The nanobody covered a patch of strands and adjoining loops on a lipocalin-like domain-containing protein from Maribacter, a surface where glycines and hydrophobic side chains lay among charged ones. All structures and binding effects described here were predicted by computation, and none was measured.

Target sequence: MKLRFLIVLSMLFFACNTDDEPVIADAALEGEWQLLNVVCYCSFEPDTDFSLTKINFDTDRSRVTVIHDGQYSFFREAGEHFYGGQGDRIGFSDDTVYRFEVEGSLLTLTLQDNPEIADDEVTFVFKR

Starting nanobody: EVQLVESGGGLVQPGGSLTLSCAASGFTVSSRRMAWYRQAPGKKRELVAGIFRYDIHIYMDSVKGRFTISRDNAKNSVYLQMNSLRAEDTAVYYCAAAPRGSGDYDYWGQGTLVTVSS

Folding the sequences together gives this model.
Amino acid sequence: MKLRFLIVLSMLFFACNTDDEPVIADAALEGEWQLLNVVCYCSFEPDTDFSLTKINFDTDRSRVTVIHDGQYSFFREAGEHFYGGQGDRIGFSDDTVYRFEVEGSLLTLTLQDNPEIADDEVTFVFKR
Amino acid sequence: EVQLVESGGGLVQPGGSLTLSCAASGFTVSSRRMAWYRQAPGKKRELVAGIFRYDIHIYMDSVKGRFTISRDNAKNSVYLQMNSLRAEDTAVYYCAAAPRGSGDYDYWGQGTLVTVSS
Repeated sequence: MKLRFLIVLSMLFFACNTDDEPVIADAALEGEWQLLNVVCYCSFEPDTDFSLTKINFDTDRSRVTVIHDGQYSFFREAGEHFYGGQGDRIGFSDDTVYRFEVEGSLLTLTLQDNPEIADDEVTFVFKR
Repeated sequence: EVQLVESGGGLVQPGGSLTLSCAASGFTVSSRRMAWYRQAPGKKRELVAGIFRYDIHIYMDSVKGRFTISRDNAKNSVYLQMNSLRAEDTAVYYCAAAPRGSGDYDYWGQGTLVTVSS
């Protein structure tokens, strides 16, 4: 069901200074990711191959490139999209916002519902 | 009546700075997506910067690191701080507002001209 990765394994307790804590926001997004699963109150054809959707974050330019090698356009349309970040969220020019979480080799992007157009919550799970 | 009034445009040398202001009336700036667009002669109007839901700030590539969009709710205003200006930043700059969650801007200001020239 849910892939939860405990990242804090051998994280020695040393009380790190909050002023020196690394900012893991958009920098952690950097690079290529392959879609692993889509979690929603929805259904997909039994042979749906999510892995045909890939994304690549260029965090220096705040751009994400989406590639669909299959017939479905999961996440966003193919091509290059610029985004903005604030904390653990990224947003696009159409005011679509995702909360992101990176745990090791897993990235989750959870759609932040728009109350005016609200559907069930959707989470895109990527790996690298 | 909804109004967006831009100010702060003018002539500036390359490398200089300007602050554009957008005073809103008829709505609160915190209730909407606020953005700056610009249009250079012979070009399409393009998004420069925006403040969207969750206080997300978006910038086009060519201005990132040089321009800063901000909002002052007490003055019901949005600002664009433009630093390290270049000749290619010459354009009419427009303030725009859209409902949250919408890709369509329904209010536009009249524009303020920025000229970057020696």

Numbering runs sequentially along each chain and follows no antibody scheme. Each trial mutated the parent, meaning the best nanobody up to that point.

Trial 1 changed Arg53 to Trp in CDR2. The arginine had formed a salt bridge with target Asp95, hydrogen-bonded to its backbone, and packed against it and Val97. With this mutation, predicted binding suffered badly. No reliable pose emerged, but tryptophan could not have supplied the lost charge.

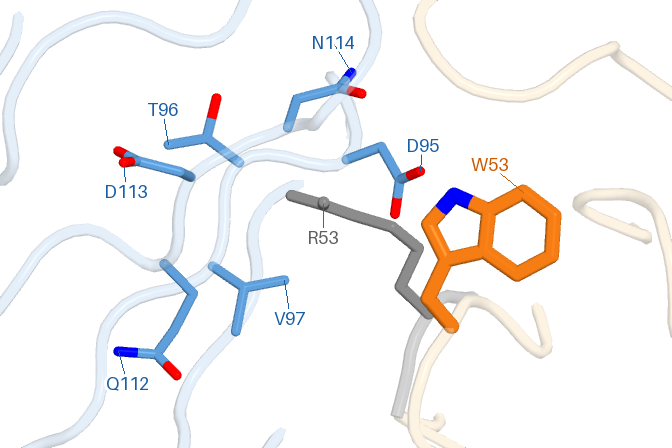
Arg53 to Trp overlaid on the parent's pose, with the old side chain gray, the new one orange, and target residues including Asp95 and Val97 blue. Each close-up shows one of several predicted models, with close polar atoms joined by dashes; the text counts only contacts that most of the models share.

Trial 2 combined Asp55 to Asn in CDR2 with Gly101 to Asn in CDR3. Asp55 had grazed target Gln86, while the Gly101 backbone hydrogen-bonded to target Asp95. Once both were made, the binder was expected to grip more loosely than the parent. Its placement was uncertain, and neither mutation could be singled out.

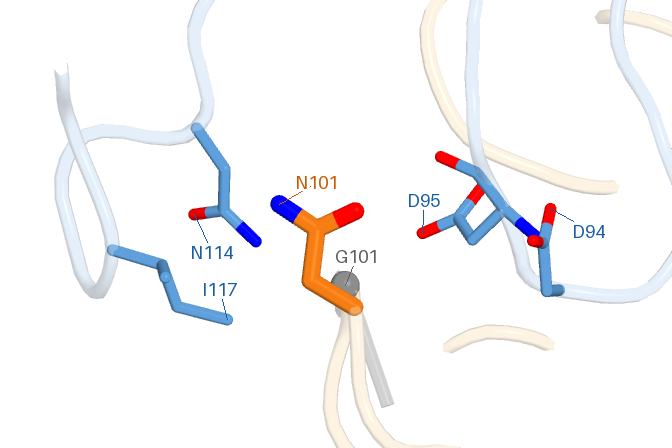
Gly101 to Asn overlaid on the parent's pose, near target Asp94, Asp95 and Asn114.

Trial 3 changed Phe52 to Ser, removing a CDR2 ring that rested on target Ser93. Judged against the parent, this conferred greatly diminished binding in the prediction. There was no trustworthy pose, though serine was probably too small and polar to replace that packing.

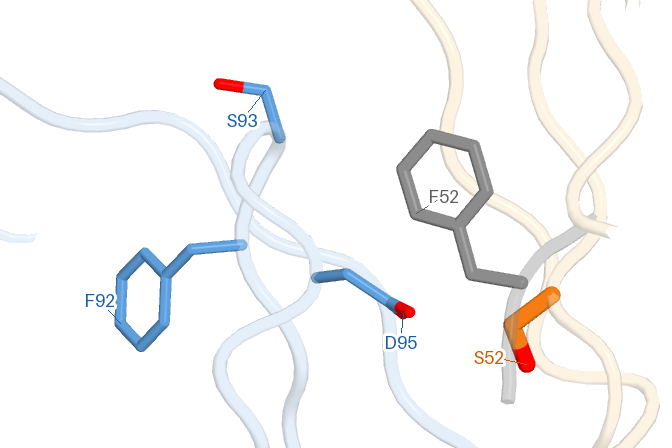
Phe52 to Ser overlaid on the parent's pose, beside target Phe92, Ser93 and Asp95.

Trial 4 changed Arg53 to Lys, at the binder's salt bridge to target Asp95. In computed binding, the variant was severely impaired, and it could not be placed with confidence. Positive charge alone seemed insufficient, perhaps because lysine lacks the reach and branched hydrogen-bonding head of arginine.

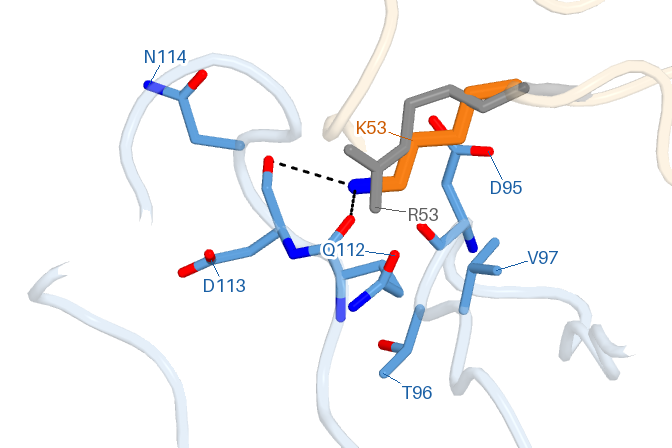
Arg53 to Lys, with target Asp95, Val97 and Asp113.

Trial 5 changed Asp55 to Gly, where the binder only brushed target Gln86. The mutation was predicted to be highly detrimental, and it gave no dependable pose. So slight a contact did not explain the loss, although glycine may have made CDR2 too flexible.

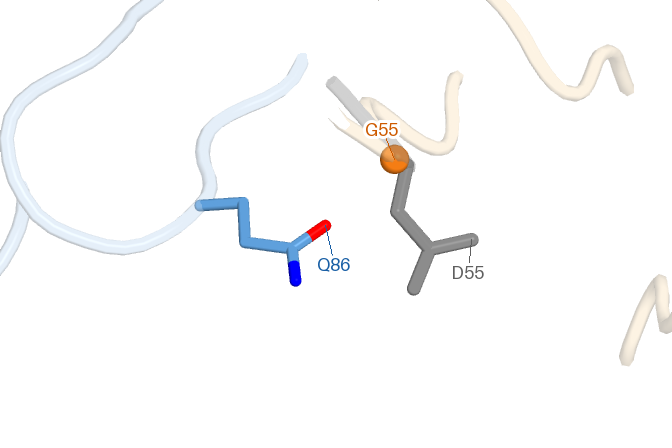
Asp55 to Gly, with target Gln86.

Trial 6 changed Tyr54 to Pro in CDR2, where the ring had lain against target Arg89, Val97 and Gln112. Modelled binding suffered heavily, with no convincing pose. Proline both removes the ring and constrains the backbone, and either could have contributed.

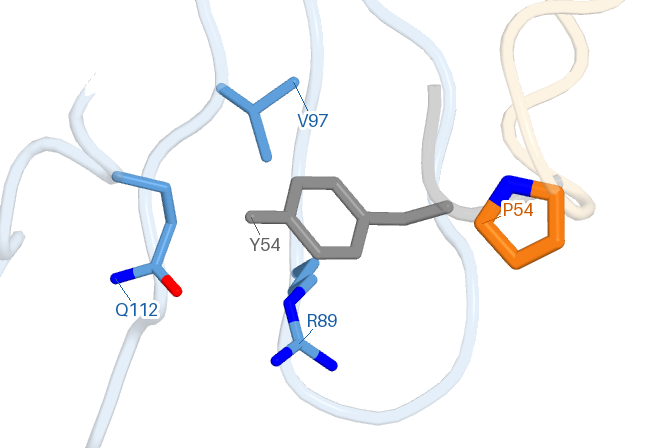
Tyr54 to Pro overlaid on the parent's pose, by target Arg89, Val97 and Gln112.

Trial 7 paired Ile56 to Thr with Gly101 to Glu. Ile56, in CDR2, had covered target Gly84, Gly91 and Val97, and Gly101 had made its backbone bond to target Asp95. With both in place, the expected grip was far looser than the parent's, and the pose was unresolved. Lost hydrophobic cover or a new acid near target Asp95 might have been responsible.

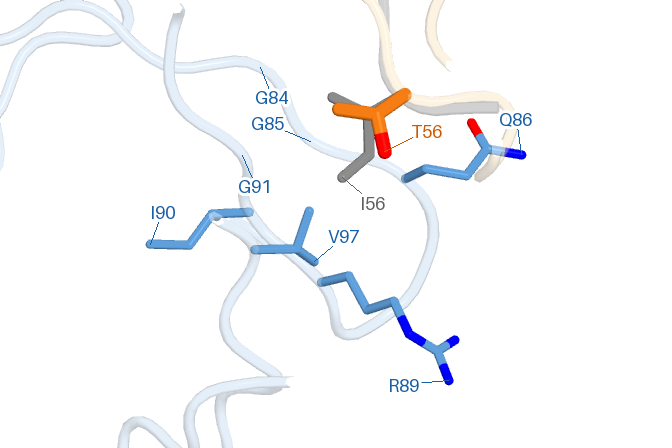
Ile56 to Thr overlaid on the parent's pose, with target Gly84, Gly91 and Val97.

Trial 8 changed Tyr54 to Glu, replacing the ring that met target Arg89, Val97 and Gln112. Relative to the parent, it conferred diminished predicted binding. No clear pose resulted, and any attraction to target Arg89 apparently could not make up for the aromatic packing.

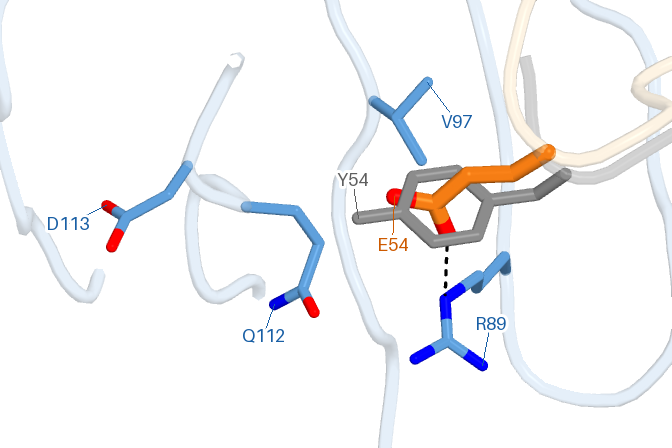
Tyr54 to Glu, with target Arg89, Val97 and Gln112.

Trial 9 changed Arg53 to Asp, reversing the charge that paired with target Asp95. The variant's computed binding was greatly impaired. Its position was uncertain, but a short acid facing another acid would plausibly be repelled.

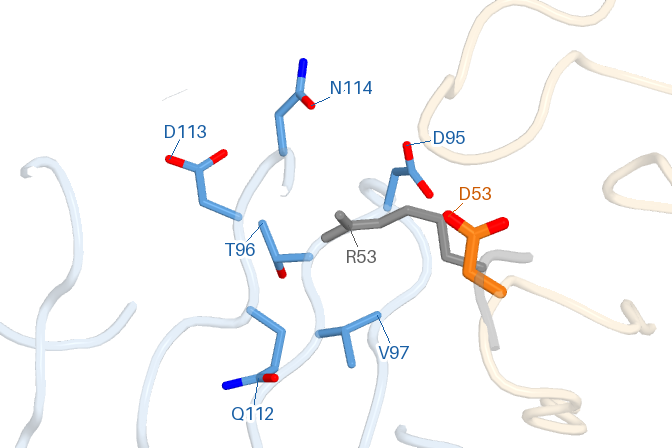
Arg53 to Asp, with target Asp95, Val97 and Asp113.

Trial 10 combined Ile58 to Leu in CDR2 with Arg100 to Pro in CDR3. Ile58 had packed against target Phe82 and Phe92, while Arg100 skimmed target Asp95, Asn114 and Glu116. The pair was predicted to be beneficial, and both were carried forward. Leu58 lay against target Tyr83, Gly84 and Phe92, Pro100 grazed target Asp95 and Asn114, and binder Ile56 gained contact with target Ile90. A better hydrophobic fit or a stiffer CDR3 could have helped, but the two were not separated.

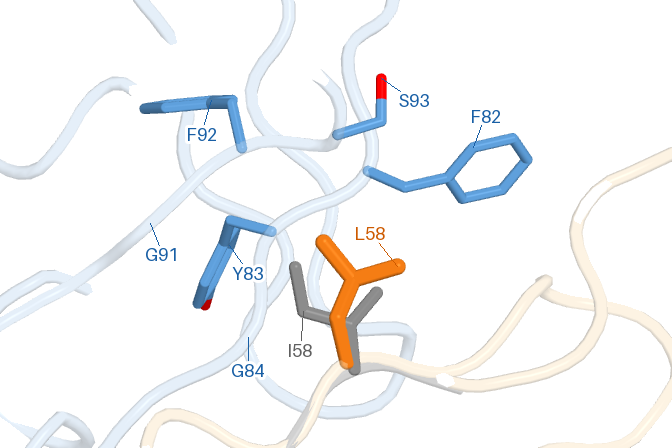
Ile58 to Leu, with target Phe82, Tyr83, Gly84 and Phe92.

Trial 11 changed His57 to Ser, at a CDR2 position in glancing contact with target Gly84 and Gly85. Predicted binding suffered, and no reliable pose remained. The contacts offered little explanation, though histidine may have supported the loop's shape.

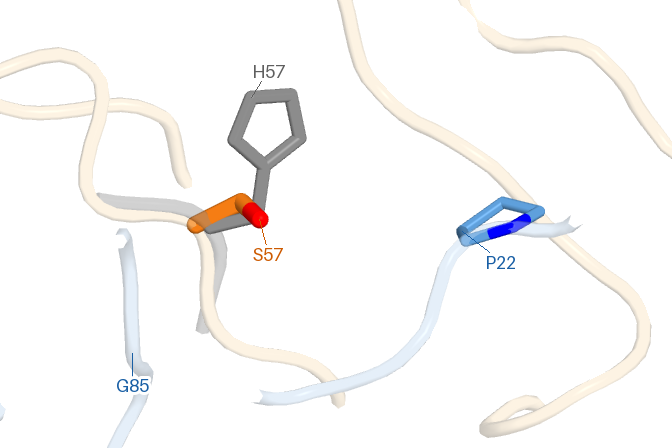
His57 to Ser, with target Pro22 and Gly85.

Trial 12 changed Phe52 to Ile. In this parent, the ring rested on target Ser93 and Asp95. Once mutated, the binder was expected to grip more tightly, and it became the parent. Ile52 packed against target Gly91 and Asp95, although binder Arg53 lost its packing on target Val97, as did binder Ile56 on target Ile90. Together with the serine result, this suggested that the site needed hydrophobic bulk and suited a branched chain better than a ring.

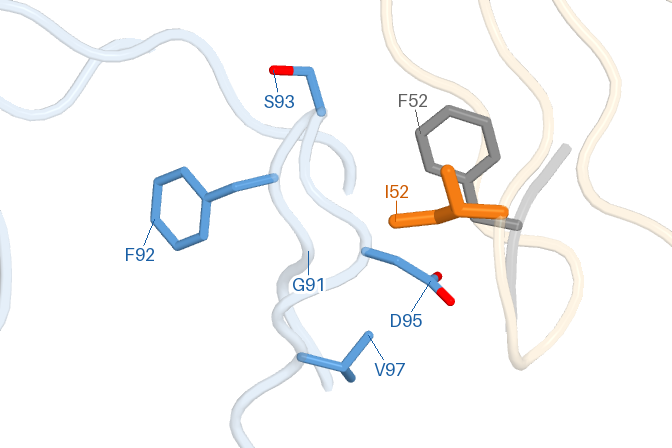
Phe52 to Ile, with target Gly91, Ser93 and Asp95.

Trial 13 changed Arg33 to Asn in CDR1. The arginine had hydrogen-bonded to the backbone of target Ser93 and lain against target Asp95 in a salt bridge. Judged against the parent, the mutation conferred greatly improved predicted binding and was kept. Asn33 hydrogen-bonded to target Asp95, and binder Arg53 moved a hydrogen bond from the backbone of target Gln112 to that of Asp113. A compact neutral partner may have eased crowding between arginines around the same acid.

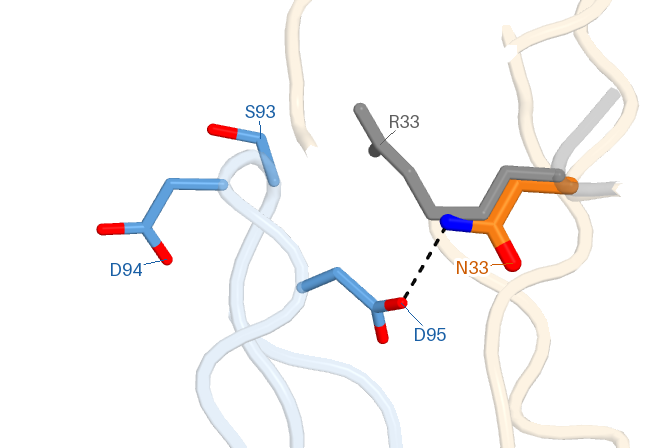
Arg33 to Asn, with target Ser93, Asp94 and Asp95.

Trial 14 paired Leu58 to Phe with Tyr59 to Arg in CDR2. Leu58 had sat against target Tyr83 and Phe92, and Tyr59 had just reached target Phe82. In the model, binding was severely impaired. Phe58 packed against target Ser93 instead, Arg59 brushed target Glu21 and Phe82, and binder Lys64 gained a hydrogen bond to the backbone of target Asp60. The ring may have fitted poorly in leucine's place, but the new arginine could equally have been at fault.

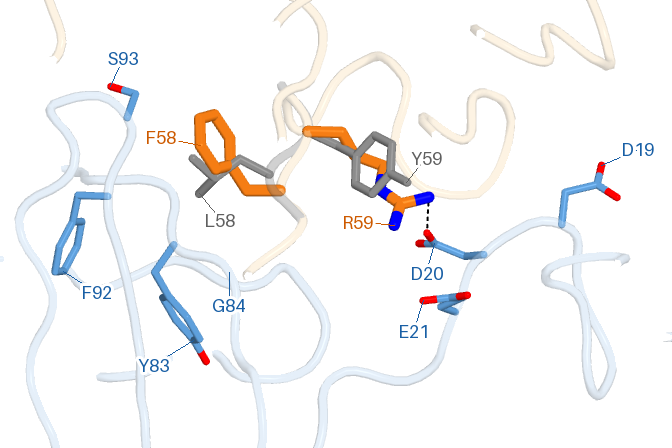
Leu58 to Phe and Tyr59 to Arg, with the parent overlaid on the new pose near target Glu21, Tyr83, Phe92 and Ser93.

Trial 15 changed Leu58 to Lys, at the contact with target Tyr83 and Phe92. This was predicted to be strongly detrimental. The binder adopted a different pose, with Lys58 forming a salt bridge to target Glu45 and packing against target Gln71 and Tyr72. The original aromatic patch probably accommodated a charge poorly.

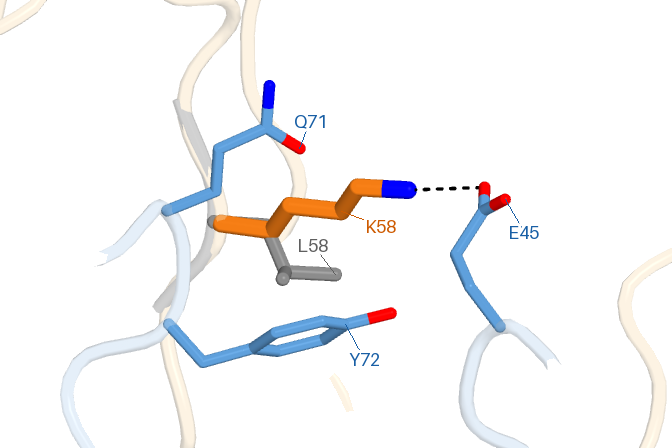
Leu58 to Lys, with the parent overlaid on the new pose near target Glu45, Gln71 and Tyr72.

Trial 16 combined Arg53 to Tyr with Gly101 to Arg. Arg53 had held its salt bridge and bonded to the backbones of target Asp95 and Asp113, while the Gly101 backbone also bonded to Asp95. Predicted binding suffered greatly. Tyr53 made only glancing contacts, Arg101 kept the backbone bond and added a hydrogen bond and packing with target Asn114, and the backbone of binder Ser102 bonded to target Asp95. These additions seemingly could not replace Arg53, although neither mutation was tested alone.

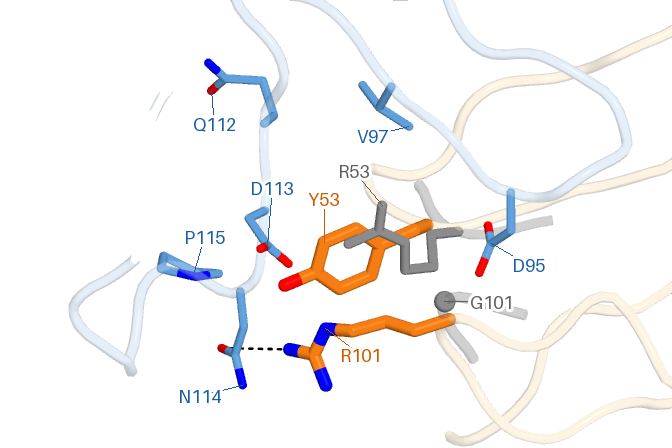
Arg53 to Tyr and Gly101 to Arg, with target Asp95, Asp113 and Asn114.

Trial 17 paired Arg53 to Leu with Leu58 to Tyr. The arginine had engaged target Asp95 and Asp113, and the leucine target Tyr83 and Phe92. With both changed, the binder was expected to hold far more loosely than the parent. No credible pose was available to show whether the polar site, the hydrophobic site or both had given way.

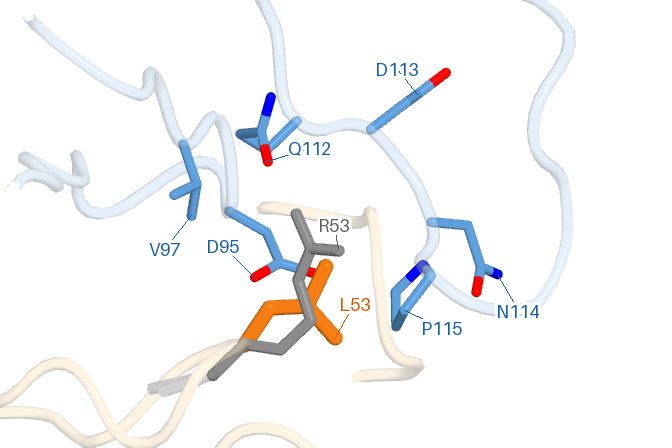
Arg53 to Leu, with target Asp95, Asp113 and Asn114.

Trial 18 made Arg53 to Leu alone, at the same contacts with target Asp95 and Asp113. Against the parent, it conferred sharply diminished computed binding. Leu53 still packed against target Asp95 and bonded to it through its own backbone, while binder Ile56 gained packing with target Ile90 and binder Ser102 a backbone bond to target Asp95. The salt bridge and side-chain hydrogen bonds were gone, which likely accounted for the loss.

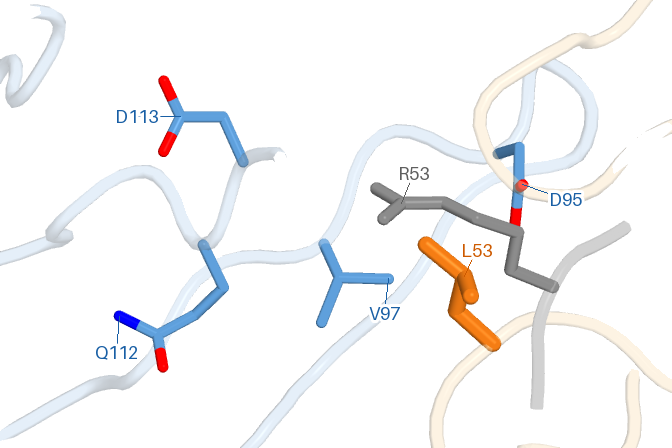
Arg53 to Leu, with target Asp95, Val97, Gln112 and Asp113.

The best design overall came from trial 13 and carried Arg33 to Asn, Phe52 to Ile, Ile58 to Leu and Arg100 to Pro. It was predicted to bind far better than the start, with a confidently modelled interface.

Final nanobody: EVQLVESGGGLVQPGGSLTLSCAASGFTVSSRNMAWYRQAPGKKRELVAGIIRYDIHLYMDSVKGRFTISRDNAKNSVYLQMNSLRAEDTAVYYCAAAPPGSGDYDYWGQGTLVTVSS

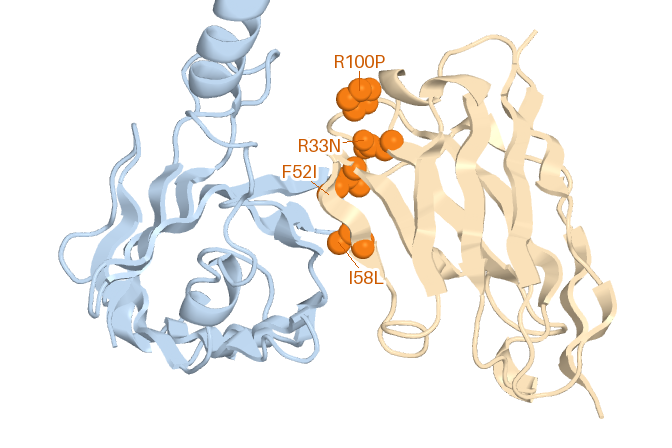
The whole final complex, with the target pale blue, the binder pale orange, and side chains that differ from the start as orange spheres.

The predictions favored a binder organized around target Asp95. Arginine at binder position 53 supplied the salt bridge and hydrogen bonds to the target backbone, and every replacement, even lysine, fared far worse. The same acid was met by a small neutral amide at 33, much preferred to arginine, and by the backbone of Gly101, which was only ever replaced alongside other mutations.

Across the strands, the predictions favored aliphatic side chains on the binder: isoleucine at 52 against target Gly91, isoleucine at 56 over target Gly84, Gly91 and Val97, and leucine at 58 against target Tyr83 and Phe92. The evidence for Ile56, and for leucine over isoleucine at 58, came only from paired mutations. Tyrosine at 54 provided a ring for target Arg89, Val97 and Gln112. In the framework, which was never varied, Leu47 met target Phe82, Asp61 formed salt bridges with target Arg61 and Arg63, and Lys64 lay against target Arg61 and Ser62. The binder changes to avoid, on these predictions, were losing Arg53, putting a small polar residue at 52, proline or an acid at 54 or lysine at 58, and trimming Asp55 or His57 merely because they made so little contact.